# A nanobody against a fabid ADP-ribosyl cyclase

The site on this ADP-ribosyl cyclase/cyclic ADP-ribose hydrolase from fabids mixed hydrophobic helix and strand residues with lysine-bearing edges. A binder had to cover nonpolar surface while accommodating charges and exposed backbone. All structures were computed, and every verdict on binding was a prediction, not a measurement.

Target sequence: MAINEEATPSPSSSRPWKYHVFLSFRGEDTRNNFTGHLCRALRQKGINTFMDDELRRGEDISTALLQAIEESKISIIVFSEDYASSKWCLDELVKILDCKKSFEQMVWPVFYKVDPSDIRNYRASFGKALANHECKFKDNMEKVQIWKAALKEAANLSGWPLLDEYFSIHPL

Starting nanobody: QVQLVESGGGLVQAGGSLRLSCAASGFTDEILVMAWYRQAPGKEREWVAAILLFDVLIKYADSVKGRFTISRDNAKNTVYLQMNSLKPEDTAVYYCYVYDDGHYWGQGTQVTVSA

Computed backbone of the complex, before any changes:
């Protein structure tokens, strides 16, 4: 007769992966500061990290980029002032949240010099960016609504708001 | 088989200190995310502290900043929570959490802080 049962964690996912970390970020805002330093710190620890904002050329997100998101264990989203101004960042965000649901991928929002409440409530730079998208994509407002929902969902995740006084990267 | 074993809980007076430990075993890959959560009676489980990507990203809930310190020993796959200046409000069951291709929880260790 069983008298003690330890709660057993769920079995590990067996989906194929290629990267430990996928970094979603606005290159204009953070490539040469926070995200660049984060990527270097990760790689110095042997963490296989995808960081490539140069593949965001053309009208559609590349198949290679979508595949990199799917093949990552953790997606880190670096929200910054101009993140939502980029259609490509918003398309990445939607894909990352799909992978979270479909593959139990860990998603880790980082709020770099932005307030999560401004993302949730479409204020400040996020409000301006969404208003511009509403004007530009008036023939496809469903897509803009998907982007808005994704922003709100990501801002409500258990994440780590990073303010200047709380930011920490530990080099070797 | 994956196993998380917490230890270090107990009864302590307000202003005191405790050190929690969680030893992780049975993982085949590098453990990338380790954290502590807590659950007080009648409340939802809440995040306390996390250490990500070995020690590259460390973060605390506002309620514990300056009082609690998370750390890990990578060779032992063990995460620690040093809890200083404890308050009655810190009374809870503390849970170890690990992410590695899935979400894993320990059984919990009771921390009780008396006035």
């Amino acid at each position: 007769m069983a008298i003690n049962e330890e709660a057993t964690p769920s079995p590990s996912s067996s989906r194929p992966w290629k990267y430990h970390v996928f970094l979603s970020f606005r290159g204009e805002d953070t490539r040469n500061n926070f995200t660049g330093h984060l990527c270097r710190a990760l790689r110095q620890k042997g963490i296989n990290t995808f960081m490539d904002d140069e593949l965001r050329r053309g009208e559609d997100i590349s198949t290679a980029l979508l595949q990199a998101i799917e093949e990552s264990k953790i997606s880190i989203i670096v929200f910054s002032e101009d993140y939502a101004s980029s259609k490509w960042c918003l398309d990445e965000l939607v894909k990352i949240l799909d992978c979270k649901k479909s593959f139990e991928q860990m998603v880790w929002p980082v709020f770099y010099k932005v307030d999560p409440s401004d993302i949730r409530n479409y204020r400040a730079s996020f409000g301006k960016a969404l208003a511009n998208h509403e004007c530009k994509f008036k023939d496809n407002m469903e897509k803009v609504q998907i982007w808005k929902a994704a922003l709100k969902e990501a801002a409500n995740l258990s994440g780590w708001p990073l303010l200047d006084e709380y930011f920490s990267i530990h080099p070797l | 088989q994956v196993q998380l074993v917490e230890s270090g809980g107990g009864l302590v007076q307000a202003g005191g200190s405790l050190r929690l430990s969680c030893a992780a075993s049975g993982f085949t890959d590098e453990i990338l995310v380790m954290a502590w959560y807590r659950q007080a009676p009648g409340k939802e489980r809440e995040w306390v502290a996390a250490i990500l990507l070995f020690d590259v990203l460390i973060k605390y809930a506002d309620s514990v900043k300056g009082r609690f310190t998370i750390s890990r020993d990578n060779a032992k796959n063990t995460v620690y929570l040093q809890m200083n200046s404890l308050k009655p409000e810190d009374t809870a069951v503390y849970y170890c959490y690990v992410y590695d291709d899935g979400h894993y929880w320990g059984q919990g260790t009771q921390v009780t802080v008396s006035a």

Numbering runs sequentially along each chain, not by an antibody scheme. Edited residues belong to the binder, and their contact partners to the target. Each step was built on, and compared with, the working design, the best found up to then.

## CDR2 and CDR3 across the site

Step 1 was Ala50→Ile + Asp101→Gly. Ala50 had rested on target Trp160, and Asp101 had formed a salt bridge with Lys73. Predicted affinity increased greatly, and this became the working design. In a shifted pose, Ile50 packed on Trp108 and Gly101 only grazed Trp17 and Lys73. Binder Leu32 and Tyr99 now packed on Lys73, while Asp100 traded its salt bridge to that lysine for a backbone hydrogen bond. Extra hydrophobic bulk and a more flexible CDR3 may both have helped.

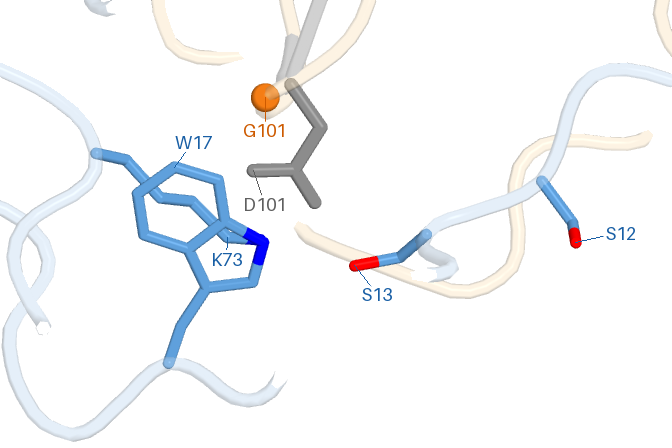
Asp101→Gly near target Trp17 and Lys73, with the old side chain gray, the new one orange and target residues blue. These views use one predicted model apiece and draw its polar contacts as dashes; some don't hold up in repeat predictions, and the text doesn't count them.

Step 2 combined Leu53→Gly + Phe54→Asp + Asp55→Gly. Leu53 had touched target Val21, Leu42 and Ile47, Phe54 had covered Lys45 and Ile47, and Asp55 had paired with Lys45. Predicted affinity decreased sharply. No reliable pose emerged, plausibly because CDR2 gave up its hydrophobic cover and its salt bridge together.

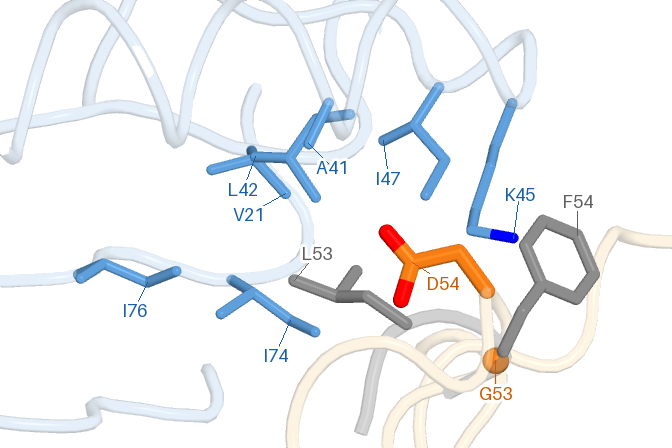
Leu53→Gly + Phe54→Asp, laid onto the earlier pose, near target Val21, Leu42, Lys45 and Ile47.

## Around target Lys73, Met106 and Trp108

In step 3, Leu32→Thr + Tyr97→Ile + Asp100→Glu replaced a leucine packed on target His20, Lys73 and Ile74, a tyrosine on Met106, and the aspartate bonded to Lys73. A large decrease in predicted affinity followed. The pose moved, Thr32 only brushed His20 and Ile74, and neither Ile97 nor Glu100 held a contact. The shorter side chains at 32 and 97 probably could not fill the same space.

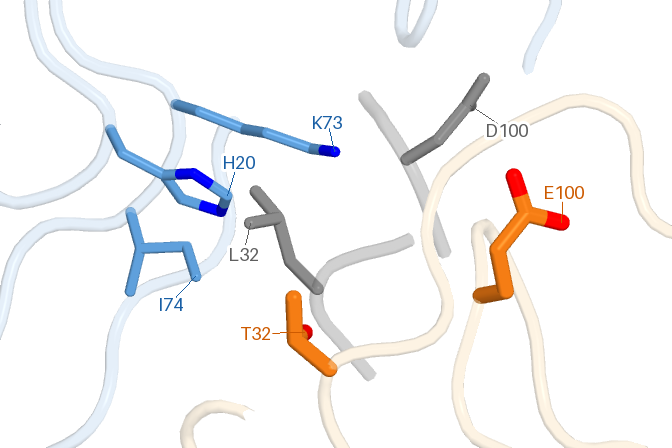
Leu32→Thr + Asp100→Glu beside target His20, Lys73 and Ile74.

Step 4, Ile50→Arg + Gly101→Asp, changed the isoleucine on target Trp108 and the glycine skimming Trp17 and Lys73. Predicted affinity decreased greatly. Arg50 lay on Trp160 instead, and Asp101 did not recover its salt bridge. The binder shifted and lost the packing of Leu32 on Lys73 and Tyr97 on Met106, suggesting that the added charges suited this close fit poorly.

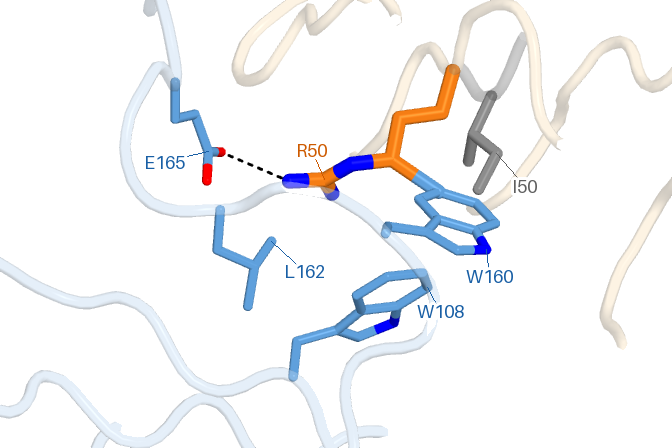
Ile50→Arg with target Trp108 and Trp160.

Step 5 paired Tyr99→Phe + Gly101→Pro. Tyr99 had hydrogen-bonded to the target backbone at Lys73 and Met106 and packed on both and on Ile74; Gly101 had lain lightly against Trp17 and Lys73. The result was a steep decrease in predicted affinity. In the shifted pose, Phe99 touched Gln105 and Met106 without those hydrogen bonds, and Pro101 packed on Lys73. The missing hydroxyl was a likely cause, though proline may also have constrained the loop.

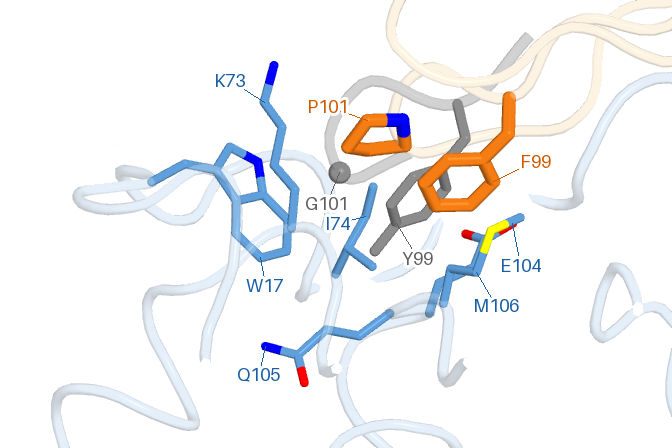
Tyr99→Phe + Gly101→Pro among target Lys73, Ile74, Gln105 and Met106.

Leu32→Val + Leu52→Tyr, in step 6, altered the leucine on target His20, Lys73 and Ile74 and the one on Trp108. Predicted affinity decreased heavily, and the complex could not be placed with confidence. Valine may have been too short, or tyrosine too bulky.

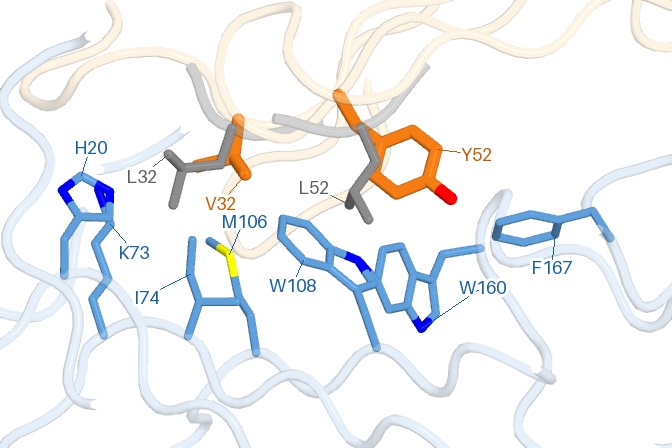
Leu32→Val + Leu52→Tyr near target His20, Ile74 and Trp108.

Step 7 brought Leu52→Pro + Tyr99→Lys + Gly101→Asp. The old residues had respectively packed on target Trp108, bonded to the Lys73 and Met106 backbone, and grazed Trp17 and Lys73. Again predicted affinity decreased greatly, with no dependable pose. Proline could have distorted CDR2, and Lys99 would have put a positive charge near target Lys73.

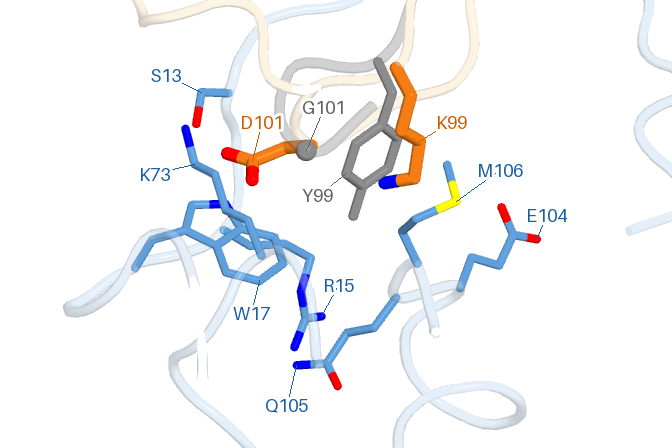
Tyr99→Lys + Gly101→Asp, laid onto the earlier pose, near target Trp17, Lys73 and Met106.

Step 8 tried Tyr99→Leu + Gly101→Ser, replacing the same backbone-bonded tyrosine and the glycine near Lys73. The decrease in predicted affinity was large. The binder shifted, with Leu99 on target Met106 and Trp160 and Ser101 just reaching Pro9. As with phenylalanine, nonpolar contact apparently did not replace tyrosine's hydrogen bonds, although position 101 had changed too.

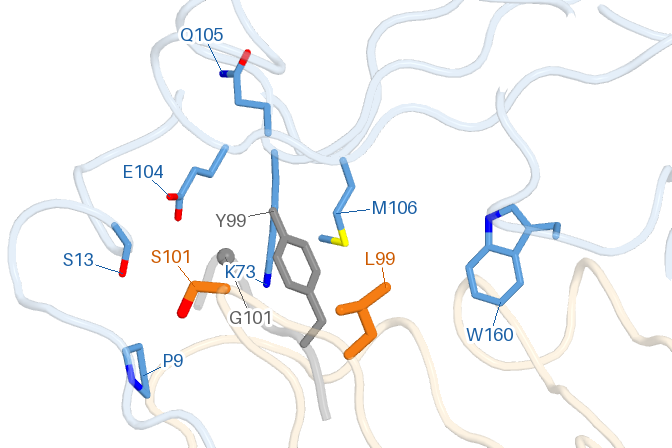
Tyr99→Leu + Gly101→Ser with target Pro9, Lys73, Met106 and Trp160.

In step 9, Gly101→Asp + His103→Ser changed that glycine and a histidine hydrogen-bonded to the backbone of target Glu104. Predicted affinity decreased steeply. Asp101 formed a salt bridge with Arg15, while Ser103 only skimmed Trp160. The pose moved, costing the packing of binder Phe54 on Lys45, Tyr97 on Met106 and Tyr99 on Lys73, which the new ion pair seemingly could not offset.

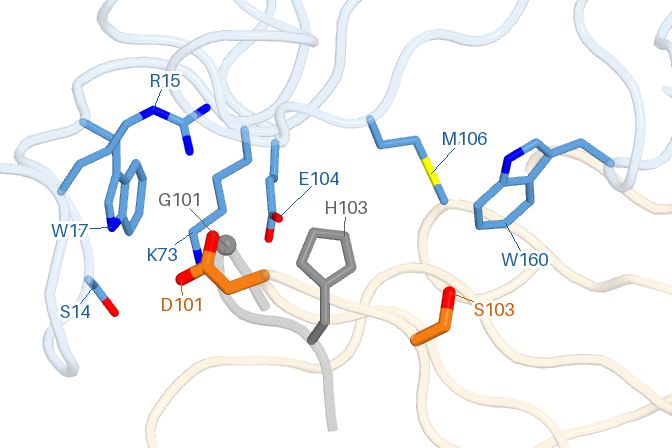
Gly101→Asp + His103→Ser near target Arg15, Lys73, Glu104 and Trp160.

## The Lys45 edge and its neighbours

Step 10 was Leu32→Ile + Phe54→Trp + Tyr97→Trp. Leu32 had contacted target His20, Lys73 and Ile74, Phe54 had covered Lys45 and Ile47, and Tyr97 had touched Met106. Predicted affinity showed a large decrease. Most of this packing survived, and Trp54 added a hydrogen bond to the Lys45 backbone. However, Ile32 lost Lys73, and in the shifted pose binder Asp100 and His103 lost their backbone bonds. The changed shapes may have unseated CDR3.

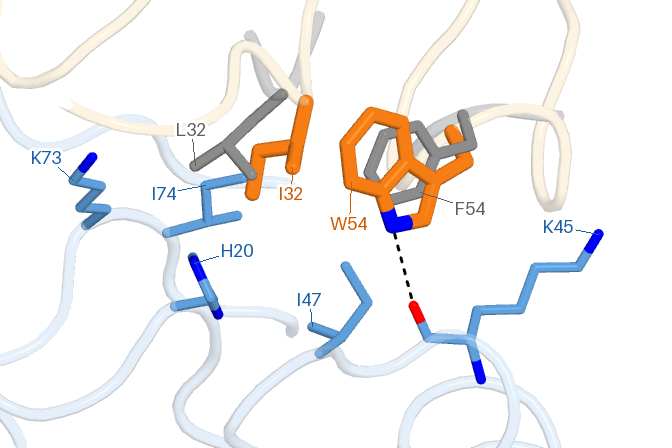
Leu32→Ile + Phe54→Trp beside target His20, Lys45, Ile47 and Ile74.

Step 11, Phe54→Trp + Leu57→Asn, replaced the ring on target Lys45 and Ile47 and a leucine in light contact with Ile169. Predicted affinity decreased greatly. The binder adopted a different pose, with Trp54 on Tyr122, Ala149 and Lys152, and Asn57 lacking a stable partner. A larger ring beside a newly polar residue perhaps matched the original patch less well.

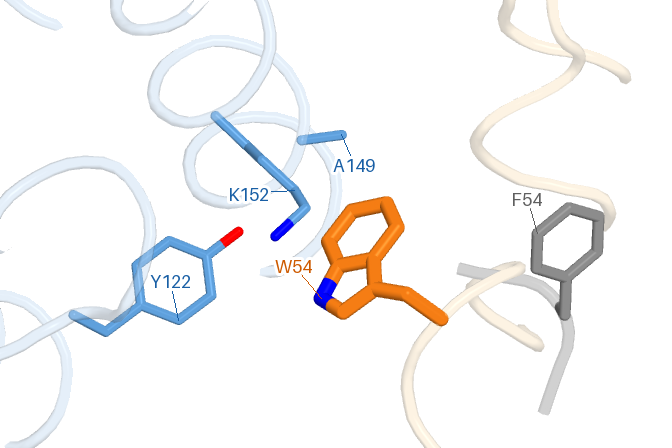
Phe54→Trp with target Tyr122, Ala149 and Lys152, the old binder laid onto the new pose.

Asp55→Phe + Tyr104→Ile made up step 12. Asp55 had paired with target Lys45, and Tyr104 had packed on Pro11 and bonded to its backbone. Predicted affinity decreased, though less severely. Neither new residue kept a contact, and binder Phe54 slipped off Lys45. Hydrophobic groups apparently offered nothing in exchange for the lost polar interactions.

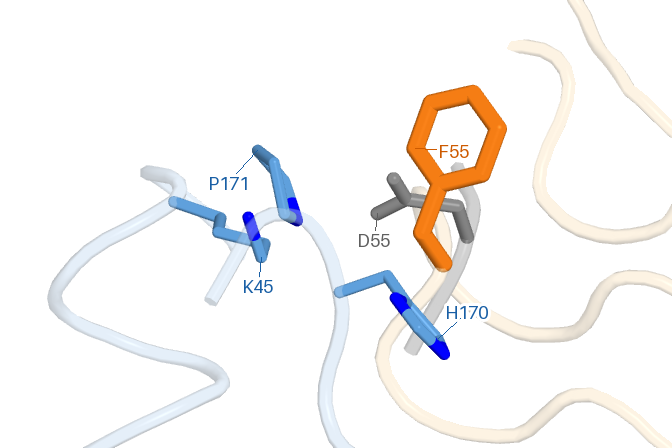
Asp55→Phe near target Lys45, His170 and Pro171.

## Around target His20 and Ile47

Step 13 introduced Glu30→Ile + Gly102→Arg. Glu30 had scarcely reached target His20, and Gly102 had no consistent partner. Predicted affinity increased, and both edits entered the working design. With a shift in pose, Ile30 packed on His20 and Ile47, while Arg102 brushed Ser12 and Ser13. The new hydrophobic contact was the likelier contributor, but neither edit was tested alone.

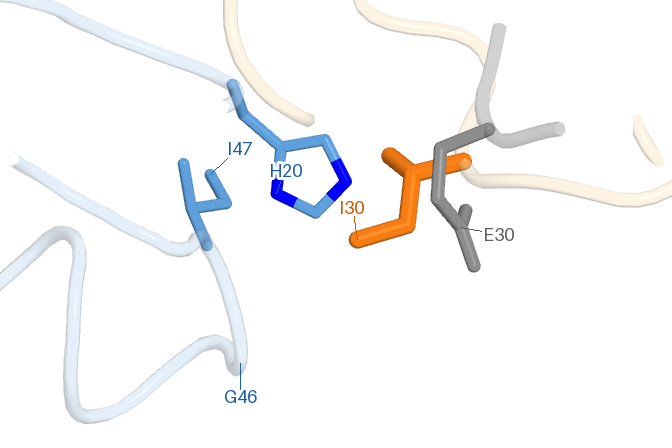
Glu30→Ile beside target His20, Gly46 and Ile47.

Step 14 applied Ile30→Glu + Gly101→Asp to the isoleucine on target His20 and Ile47 and the glycine grazing Lys73. A sharp decrease in predicted affinity resulted. Glu30 made no lasting contact, and Asp101 only brushed target Phe103 and Glu104. Binder Asp100 and His103 lost their backbone bonds as the pose shifted. Lost CDR1 packing and a disturbed CDR3 probably both mattered.

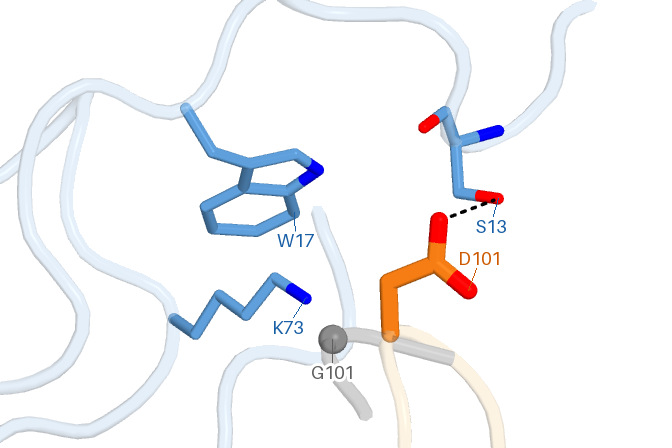
Gly101→Asp with target Ser13, Trp17 and Lys73.

Step 15 was Asp29→Leu + Phe54→Gly. Asp29 had packed on target Trp17, hydrogen-bonded to His20 and paired with Lys73; Phe54 had covered Lys45 and Ile47. Predicted affinity decreased greatly. Leu29 barely reached Lys73, and Gly54 barely reached Ile47. Leucine could not reproduce the carboxylate's bonds, nor glycine the ring's cover, so either could have been responsible.

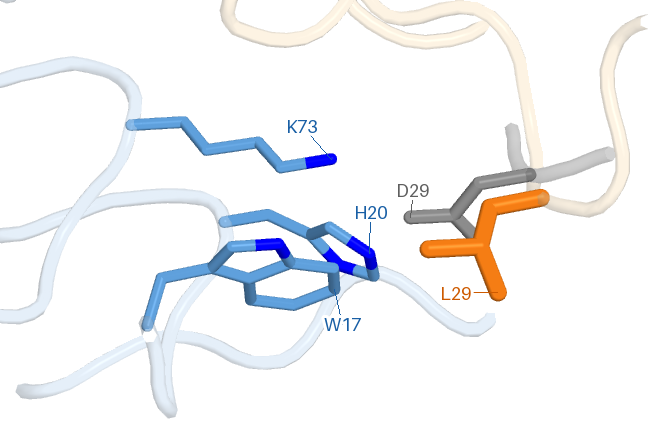
Asp29→Leu near target Trp17, His20 and Lys73.

Step 16 joined Leu53→Gly + Tyr97→Phe + His103→Arg. Leu53 had packed on target Val21, Leu42 and Ile47, Tyr97 on Met106, and His103 had bonded to the Glu104 backbone. Predicted affinity increased, and all three edits were kept. Phe97 and Arg103 preserved their predecessors' contacts, while Gly53 only skimmed Leu42, Lys45 and Ile47. Binder Leu32 gained packing on Ile47, Val56 on Ala41 and Leu57 on Leu38, so removing the leucine may have let its neighbours settle closer. Gly53 was evidently tolerable here, which suggested that the loss in step 2 involved the edits at 54 and 55.

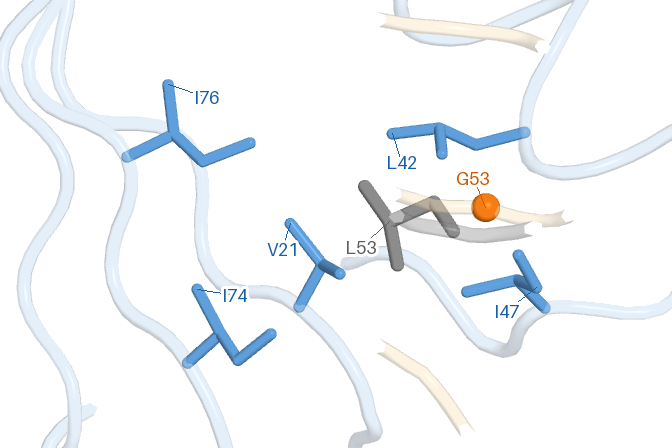
Leu53→Gly among target Val21, Leu42, Ile47, Ile74 and Ile76.

## The whole interface

The step 16 design was the best overall, with a confidently modelled interface and a large increase in predicted affinity over the start. It carried Glu30→Ile + Ala50→Ile + Leu53→Gly + Tyr97→Phe + Asp101→Gly + Gly102→Arg + His103→Arg.

Final nanobody: QVQLVESGGGLVQAGGSLRLSCAASGFTDIILVMAWYRQAPGKEREWVAIILGFDVLIKYADSVKGRFTISRDNAKNTVYLQMNSLKPEDTAVYYCFVYDGRRYWGQGTQVTVSA

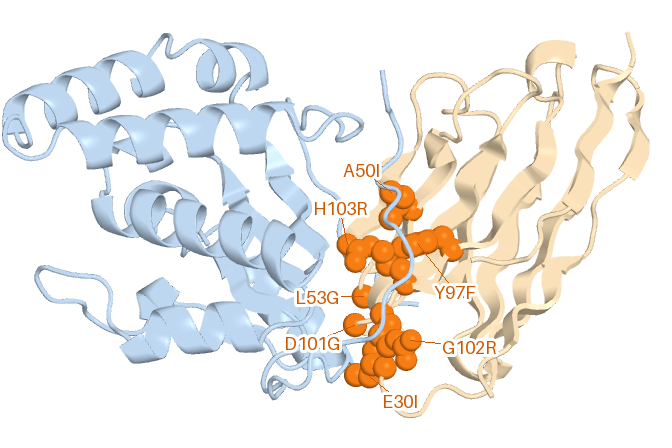
The final complex, target pale blue and binder pale orange, with side chains that differ from the start as orange spheres.

Because edits always came in groups, preferences at single positions remained inferences. The predictions favored aliphatic binder residues over the hydrophobic surface: Ile30 and Leu32 around target Ile47 and Ile74, Ile50 and Leu52 on Trp108, and Val56 and Leu57 on the Leu38–Lys45 helix. They favored single aromatic rings at 54, over Lys45 and Ile47, and at 97, on Met106, with glycine accepted at 53.

At the polar edges, they favored binder Asp29 against target His20 and Lys73, Asp55 against Lys45, Tyr99 bonded to the Lys73 and Met106 backbone, and arginine or histidine at 103 reaching the Glu104 backbone. They disfavored variants that replaced Leu32, Tyr99 or Gly101, put tryptophan at 54, or swapped Asp29 or Asp55 for hydrophobic residues. Extra salt bridges were not enough when the surrounding packing and backbone hydrogen bonds gave way.